Redesigning a minibinder against a MarR-type protein

The target was a helix-turn-helix MarR-type domain-containing protein from Actinomycetaceae. Its binding site was largely helical, combining hydrophobic and charged side chains with a short internal loop and the C-terminal tail.

Target sequence: MIQQDEASRYTTPDSSDKHDPSDAEGTRMCAWRIFFEASARLQGILENRLKRQFGLTLSDYNVLLALWESPHHALRMGELAQRVIFSPSRLTYITTHLERDGWIEKTSVKEDRRSSCACLTSQGEEVVKKANALHQGMIREYLLEGFNEEEICDIVRIVQGFGDKLSKIRA

The starting binder, a two-helix design of 65 residues: GLEEALREAIASLKRAYRALEAAKDELRRRGGPGAPERIKELSAIQDHVVFLWSRLKYILKVVTQ

In silico complex, binder last:
Amino acid sequence: MIQQDEASRYTTPDSSDKHDPSDAEGTRMCAWRIFFEASARLQGILENRLKRQFGLTLSDYNVLLALWESPHHALRMGELAQRVIFSPSRLTYITTHLERDGWIEKTSVKEDRRSSCACLTSQGEEVVKKANALHQGMIREYLLEGFNEEEICDIVRIVQGFGDKLSKIRA
Amino acid sequence: GLEEALREAIASLKRAYRALEAAKDELRRRGGPGAPERIKELSAIQDHVVFLWSRLKYILKVVTQ
Repeated sequence: MIQQDEASRYTTPDSSDKHDPSDAEGTRMCAWRIFFEASARLQGILENRLKRQFGLTLSDYNVLLALWESPHHALRMGELAQRVIFSPSRLTYITTHLERDGWIEKTSVKEDRRSSCACLTSQGEEVVKKANALHQGMIREYLLEGFNEEEICDIVRIVQGFGDKLSKIRA
Repeated sequence: GLEEALREAIASLKRAYRALEAAKDELRRRGGPGAPERIKELSAIQDHVVFLWSRLKYILKVVTQ
């Protein structure tokens, strides 16, 4: 299916004066579908562009960005873990991959051999600068244009509620 | 305000990420019919959580400069 129906996704569902619980449940399911599908589409666009232009996953990009935003483009692994969403084990996997690809270098801390630092290489710094510029351009084009501050705050509250529900998920 | 709401939502998404990871780890340990499909489903949700977290972090950076 190659249907691109962006306009129909932004069409407001027909609001009705009916107080039928099945109508309210249907409206909630429709609204949820619209939000999730739009959000997932944007995720796909970003991930595709990062991969195609830079060979980076979204996870790669966020780790590199945290390093680039830090003093000297380097962080101890514990500090890096505080700045990103990933678990320590997932972060170790990501940074091992990034080192293999030449984007970062990991070194042990001389005073504490159980800790290590991750530092951007010259190539890592170059790629994250370019990826960040692409990311900012997409944000302006797809997210910031057309929404006022109140609407942004509403989106943030919805996202928080989503996170709260998922924080209780079980196997 | 907006900054506080952003910080709360970012923290909420981090908790969600960790809960999803724990659920996937438990499924890997238990195994059983349907575990691979469930892990795939949870992974897709987890990737989406990372995307949302990334967006909110950017907005927070802009708001706090």

The binder's first helix ran along the target from C153 to A171, its second reached target residues including Q43, L58 and I139, and both met the target loop around I85. Every structure and outcome described here was computed, and no binding was measured. Each variant was made by changing the best binder so far, called the current lead, and was compared with it.

The first variant combined I45→F, F51→L and L56→N, and the current lead remained by far the better predicted binder. These second-helix residues had supplied hydrophobic contacts: I45 with target L166, F51 with target L42, Q43, L46 and L58, and L56 with target V159. The variant could not be placed reliably. Burying a polar asparagine may have been costly, but its effect was not isolated.

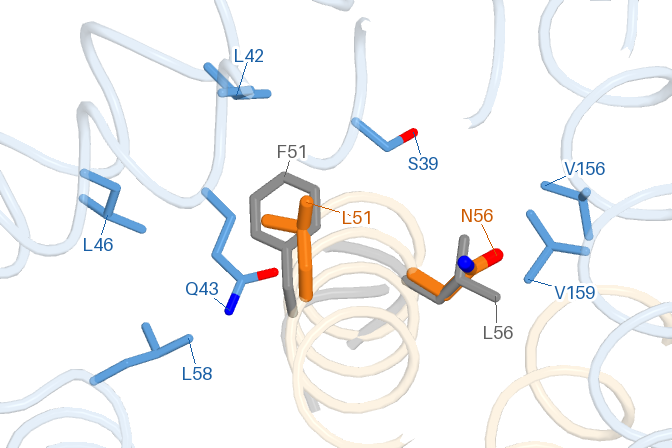
F51→L and L56→N near target Q43, L46, L58 and V159, with old side chains gray, new ones orange and target residues blue. Throughout, dashed lines are the polar contacts of just the one model drawn; some don't hold up in repeat predictions, and the text doesn't count them.

Together, L6→I, L13→Y and R38→Q weakened predicted binding. Isoleucine kept the contact with target V156, while glutamine lost the hydrogen bond to the backbone of target R170. Tyrosine stayed against target V159, bonded to its backbone and reached target G163. Binder S12, however, stopped packing against target Q160 and G163, suggesting that the larger ring disturbed a close fit.

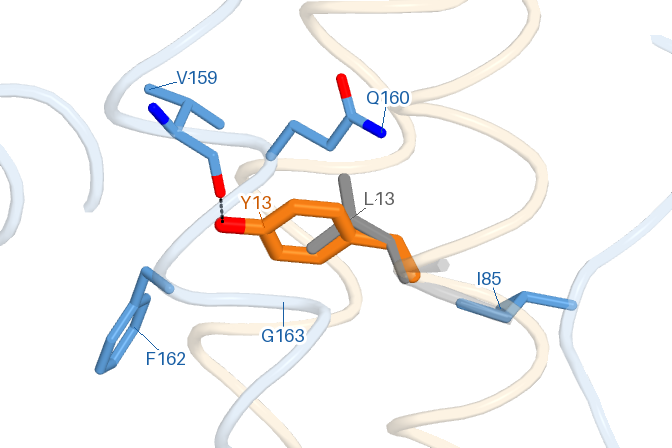
L13→Y near target V159, F162 and G163.

With D25→E, the predicted verdict was essentially no change. Neither acid made a lasting target contact from this first-helix position, so the extra methylene group probably had little to act on.

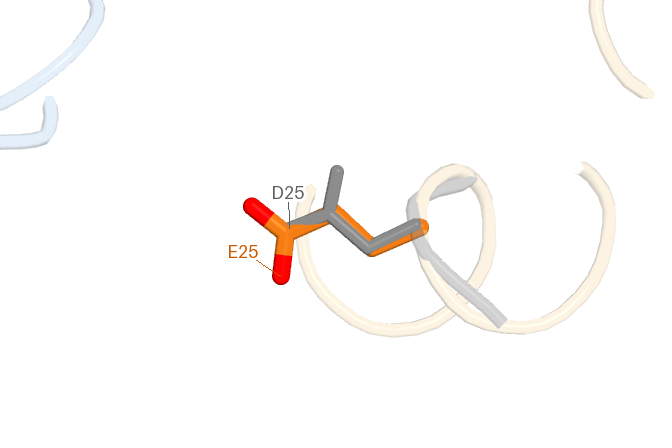
D25→E, with no target residue close enough to be drawn.

For A16→E, predicted affinity was severely compromised. The first-helix alanine had rested against target G163 and L166, whereas the variant had no dependable binding arrangement. Glycine lets a neighbouring helix approach closely, which probably left no room for a long, charged side chain.

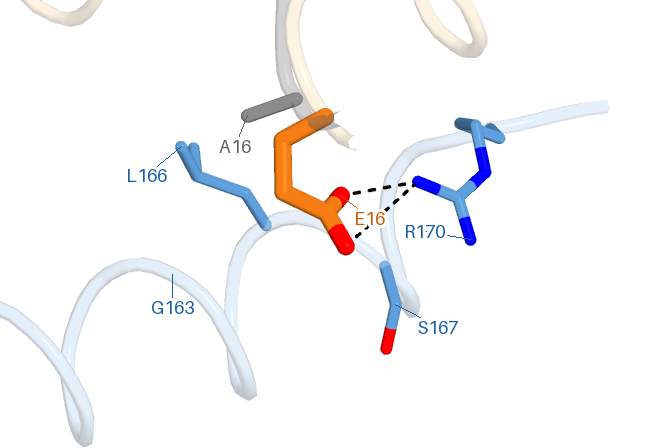
A16→E near target G163, L166 and S167.

A variant with L2→V, Y17→K and F51→L fell far behind the current lead in predicted binding. Binder L2 had touched target C153, Y17 had covered target I85 and F86, and F51 had occupied the patch around target L46. No trustworthy complex emerged. Lysine seemed a poor substitute for a ring against a hydrophobic loop, although any of the changes could have contributed.

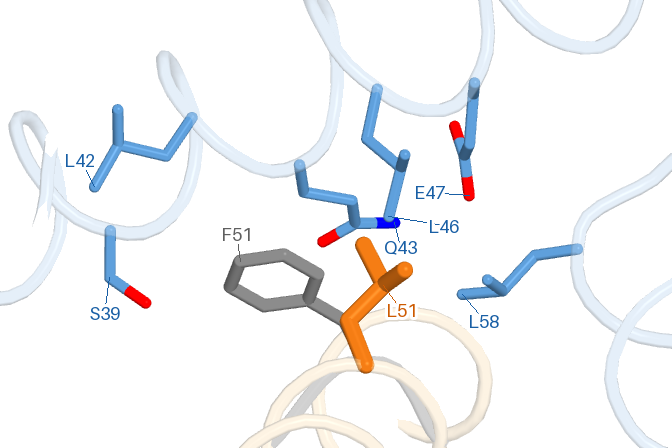
F51→L near target L42, Q43, L46 and L58, with the variant laid onto the earlier design's pose.

The changes F51→A, L52→V and Y58→F left the binder about equally potent in the prediction. Alanine retained only target Q43 from the ring's former partners, and valine kept target V159 but lost F162. Phenylalanine met target Q136 and I139 as tyrosine had. The large ring at binder position 51 thus appeared dispensable in this combination, perhaps offset by new contacts of binder L2 with target I152 and binder I59 with target L144. The changes were not kept.

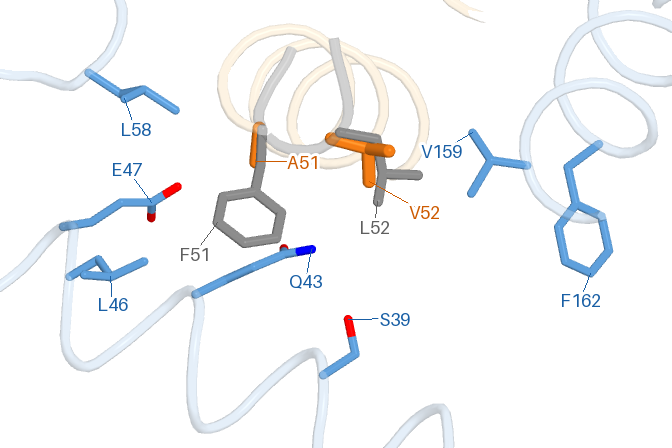
F51→A and L52→V near target Q43, L58, V159 and F162.

When A9→R, F51→Q and L56→N were introduced, the verdict was a large predicted impairment. Polar groups replaced nonpolar ones that had faced target Q160, the L46 patch and V159, respectively, and the binder's placement became uncertain. L56→N had now appeared in two heavy losses, which cast suspicion on it without separating it from its companions.

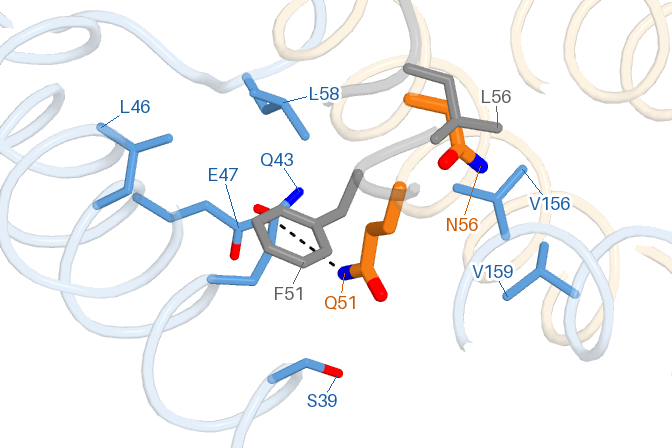
F51→Q and L56→N near target Q43, L46, V156 and V159.

With K57→P, computed affinity dropped sharply. Lysine had donated a hydrogen bond to the backbone of target R83, and the variant found no convincing fit. Proline cannot supply that bond and also lacks the backbone hydrogen needed within a helix, so it may have distorted the second helix as well.

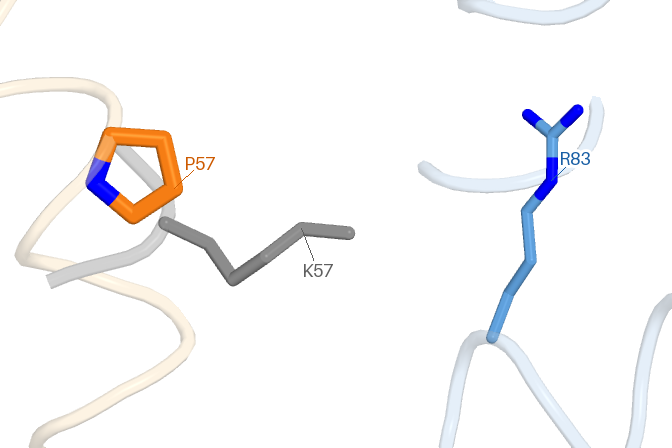
K57→P near target R83.

Against A16→K, Y17→F and Y58→R, the current lead was predicted to be much the better binder. The original residues had met target G163 and L166, I85 and F86, and Q136 and I139, respectively. New contacts could not be assigned reliably, but crowding by lysine at binder position 16 would agree with the earlier glutamate result.

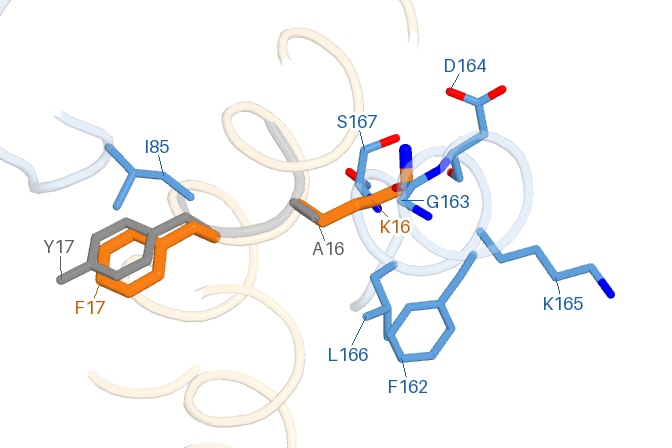
A16→K and Y17→F near target I85, G163 and L166, with the variant laid onto the earlier design's pose.

On its own, A16→L rendered the binder far less potent in the prediction. Alanine's fit against target G163 and L166 again gave way to an uncertain placement. Because leucine is uncharged and favors helices, size became the simplest explanation for all three replacements tried here.

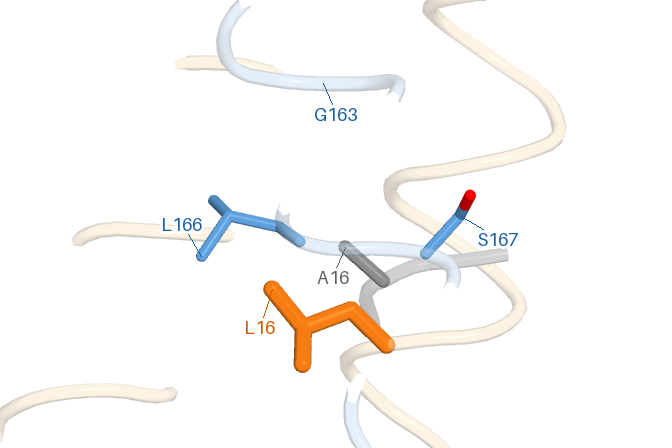
A16→L near target G163, L166 and S167.

For A23→L, the predicted verdict was impairment. Alanine had touched only target A171, while leucine spread across I169, R170 and A171 of the target's tail. Meanwhile, binder E26 lost its contact with target A171, and binder R38 lost its hydrogen bond to target R170. The added bulk apparently displaced more useful interactions than it supplied.

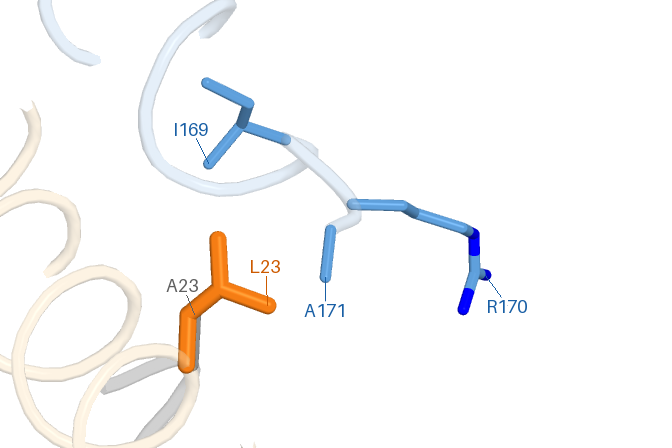
A23→L near target I169, R170 and A171.

With L13→F, modelled affinity was compromised. Like tyrosine before it, phenylalanine kept target V159 and reached G163, while binder S12 lost its packing against target Q160 and G163. Seeing the same pattern from a single change strengthened the inference that an aromatic ring was too bulky here.

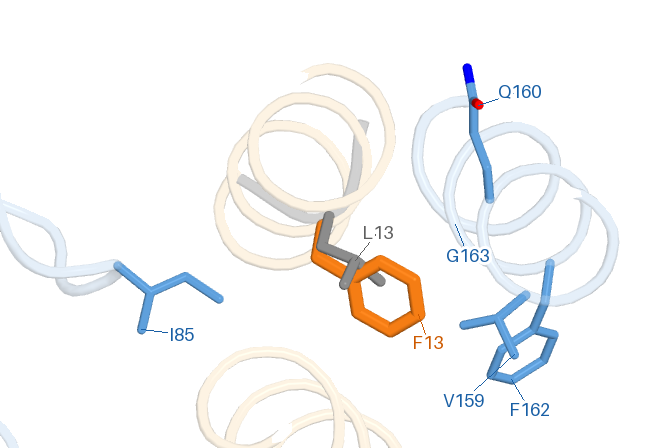
L13→F near target V159, Q160 and G163.

The A5→L variant was predicted to outperform the current lead. Near the start of the first helix, alanine had only grazed target V156 and Q160. Leucine settled against target C153 and R157, and binder L2 gained a contact with target I152. The longer side chain probably filled unused space, where cysteine and the hydrocarbon stem of arginine offer nonpolar surface. This variant became the current lead.

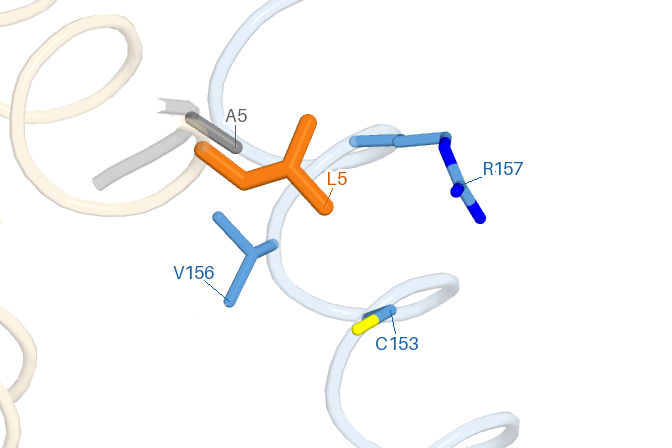
A5→L near target C153, V156 and R157.

Adding I59→L made predicted binding neither clearly stronger nor weaker. Isoleucine had no persistent target contact from this second-helix position, and leucine merely brushed target L144 and I152, apparently too lightly to matter. Isoleucine was retained.

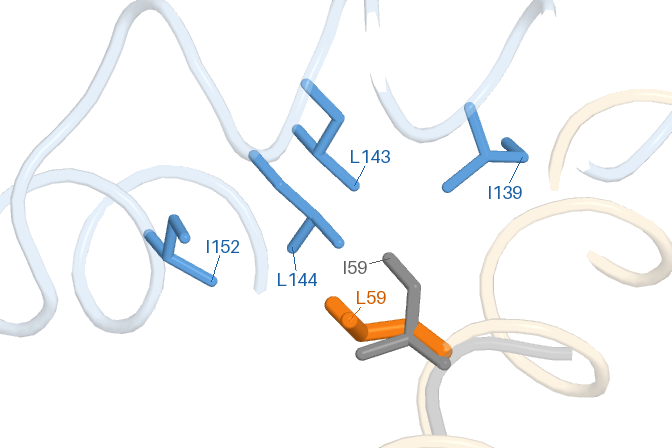
I59→L near target L143, L144 and I152.

With W53→Y, S54→A and Y58→K, the computed verdict was severe impairment. Binder W53 had lain against target N62, V84 and I85, and binder Y58 against target H135, Q136 and I139, while binder S54 made only glancing contacts. The variant had no well-defined position on the target. Shrinking one aromatic side chain and removing another may have cost important packing, although the individual effects remained unresolved.

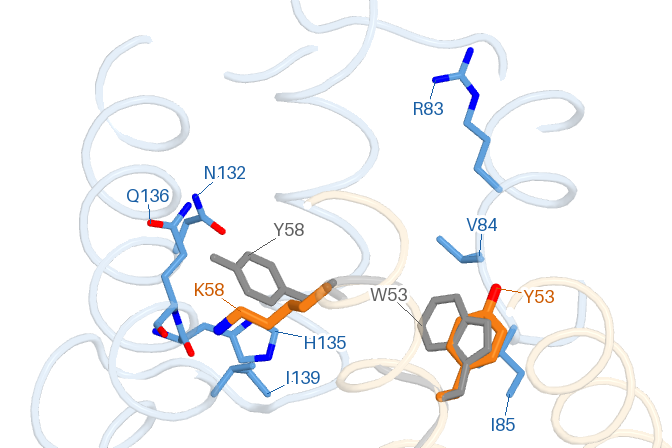
Y58→K and W53→Y near target V84, I85, Q136 and I139, with the variant laid onto the earlier design's pose.

For R38→I, R55→V and V62→E, all in the second helix, predicted affinity was improved. Isoleucine gave up only a faint contact with target A171. Valine at binder position 55 lost arginine's hydrogen bond to target H135 but lay against hydrophobic target I139 and L143, and binder S54 now bonded to that histidine. Binder position 62, previously without a stable partner, formed a salt bridge with target R140, which also gained packing and a hydrogen bond from binder Y58.

Both the nonpolar match and the charge pairing were plausible contributors, but neither was tested alone. All three changes joined A5→L in the current lead.

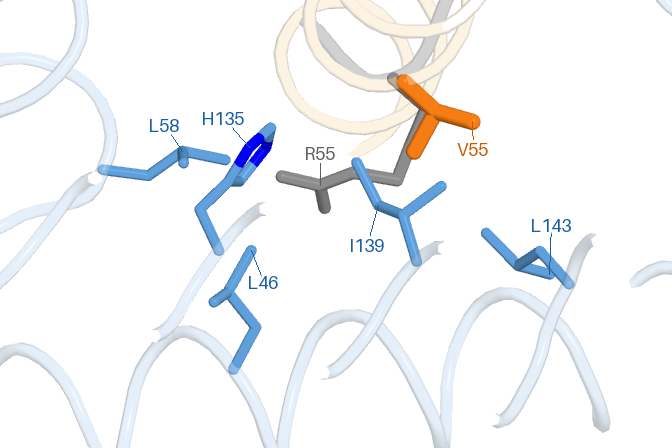
R55→V near target H135, I139 and L143.

The R30→K variant roughly matched the current lead in predicted binding. Arginine at the end of the first helix had touched target A171, and lysine did not maintain that contact, suggesting that it was worth little. The change was not carried forward.

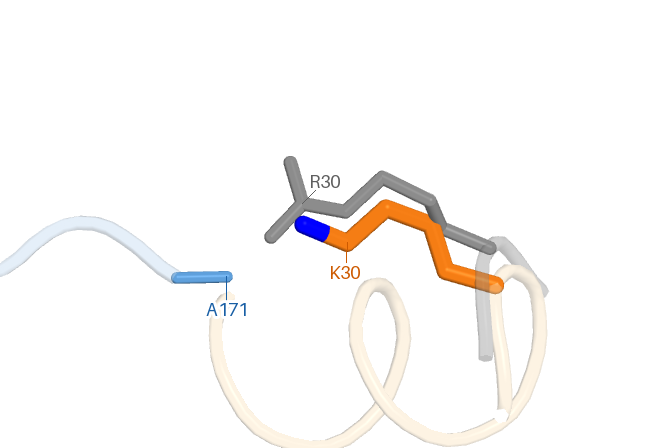
R30→K near target A171.

Combining E21→Q, L42→F and K61→M left expected potency about the same. Glutamine, like glutamate, only skimmed target S87. Phenylalanine made fuller contact with target I169, while methionine gave up the salt bridge to target E69 and scarcely reached target Q136. A gain and a loss may have cancelled, or both may have been small. The current lead stayed as it was.

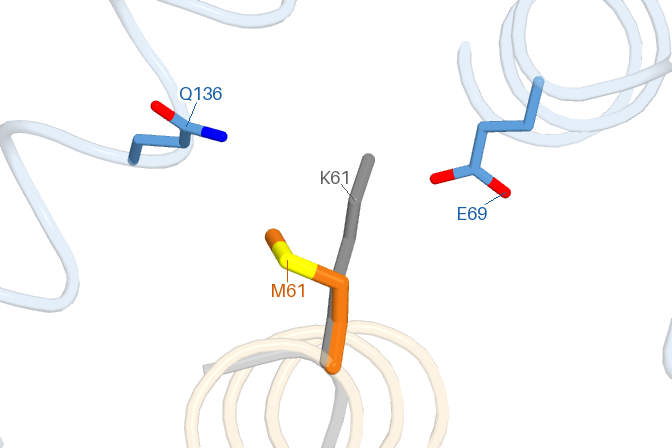
K61→M near target E69 and Q136.

When L13→Y, F51→L and L52→E were introduced, the predicted verdict was a large impairment. Tyrosine again reached target G163 as binder S12 lost packing against target Q160. Leucine kept target Q43 and L58 but lost L42 and L46. Glutamate left target V159 and F162 to touch target F35 and hydrogen-bond with target S39. A charge unsuited to that hydrophobic surface may have compounded the crowding at binder position 13.

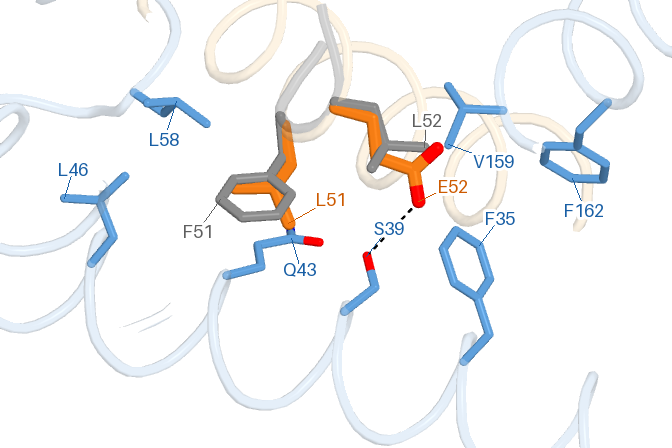
F51→L and L52→E near target F35, S39, L58, V159 and F162.

The best design overall carried A5→L, R38→I, R55→V and V62→E. It was predicted to bind far better than the starting design, and its interface was modelled with confidence.

Final sequence: GLEELLREAIASLKRAYRALEAAKDELRRRGGPGAPEIIKELSAIQDHVVFLWSVLKYILKEVTQ

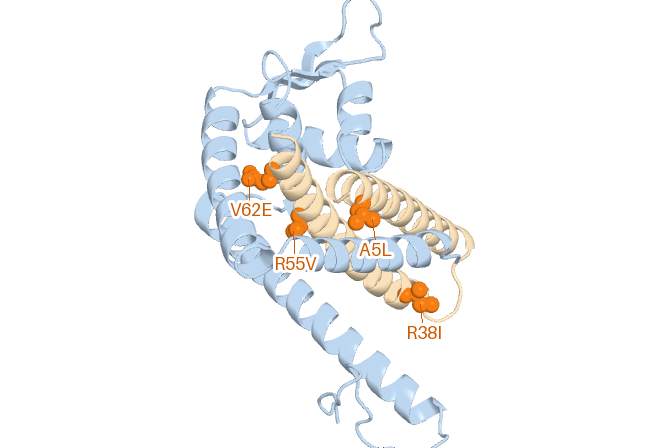
The whole final complex, with the target pale blue, the binder pale orange and side chains that differ from the start as orange spheres.

On the binder's first helix, the predictions favored a close fit to the target's C-terminal helix. That meant a small alanine at binder position 16, opposite target G163, leucine in preference to an aromatic ring at binder position 13, and alanine at binder position 23 beside the tail. Extra hydrophobic bulk helped at binder position 5, where leucine reached target C153 and R157. Binder S12 and R15 supplied polar contacts to target D164, although neither was varied.

Elsewhere, the evidence came mostly from combined changes and was less certain. The predictions favored keeping aromatic residues at binder positions 17 and 53 against the target's I85 loop, and at binder position 58 against target I139. They also favored nonpolar residues at binder positions 52 and 56 beside target V159, and a combination that put binder V55 against target I139 and L143 and binder E62 opposite target R140. Binder position 51 accepted alanine in one combination despite its broad contacts. The things to avoid were bulk where the helices already met closely, proline within the second helix and, more tentatively, polar or charged replacements facing the target's hydrophobic patches.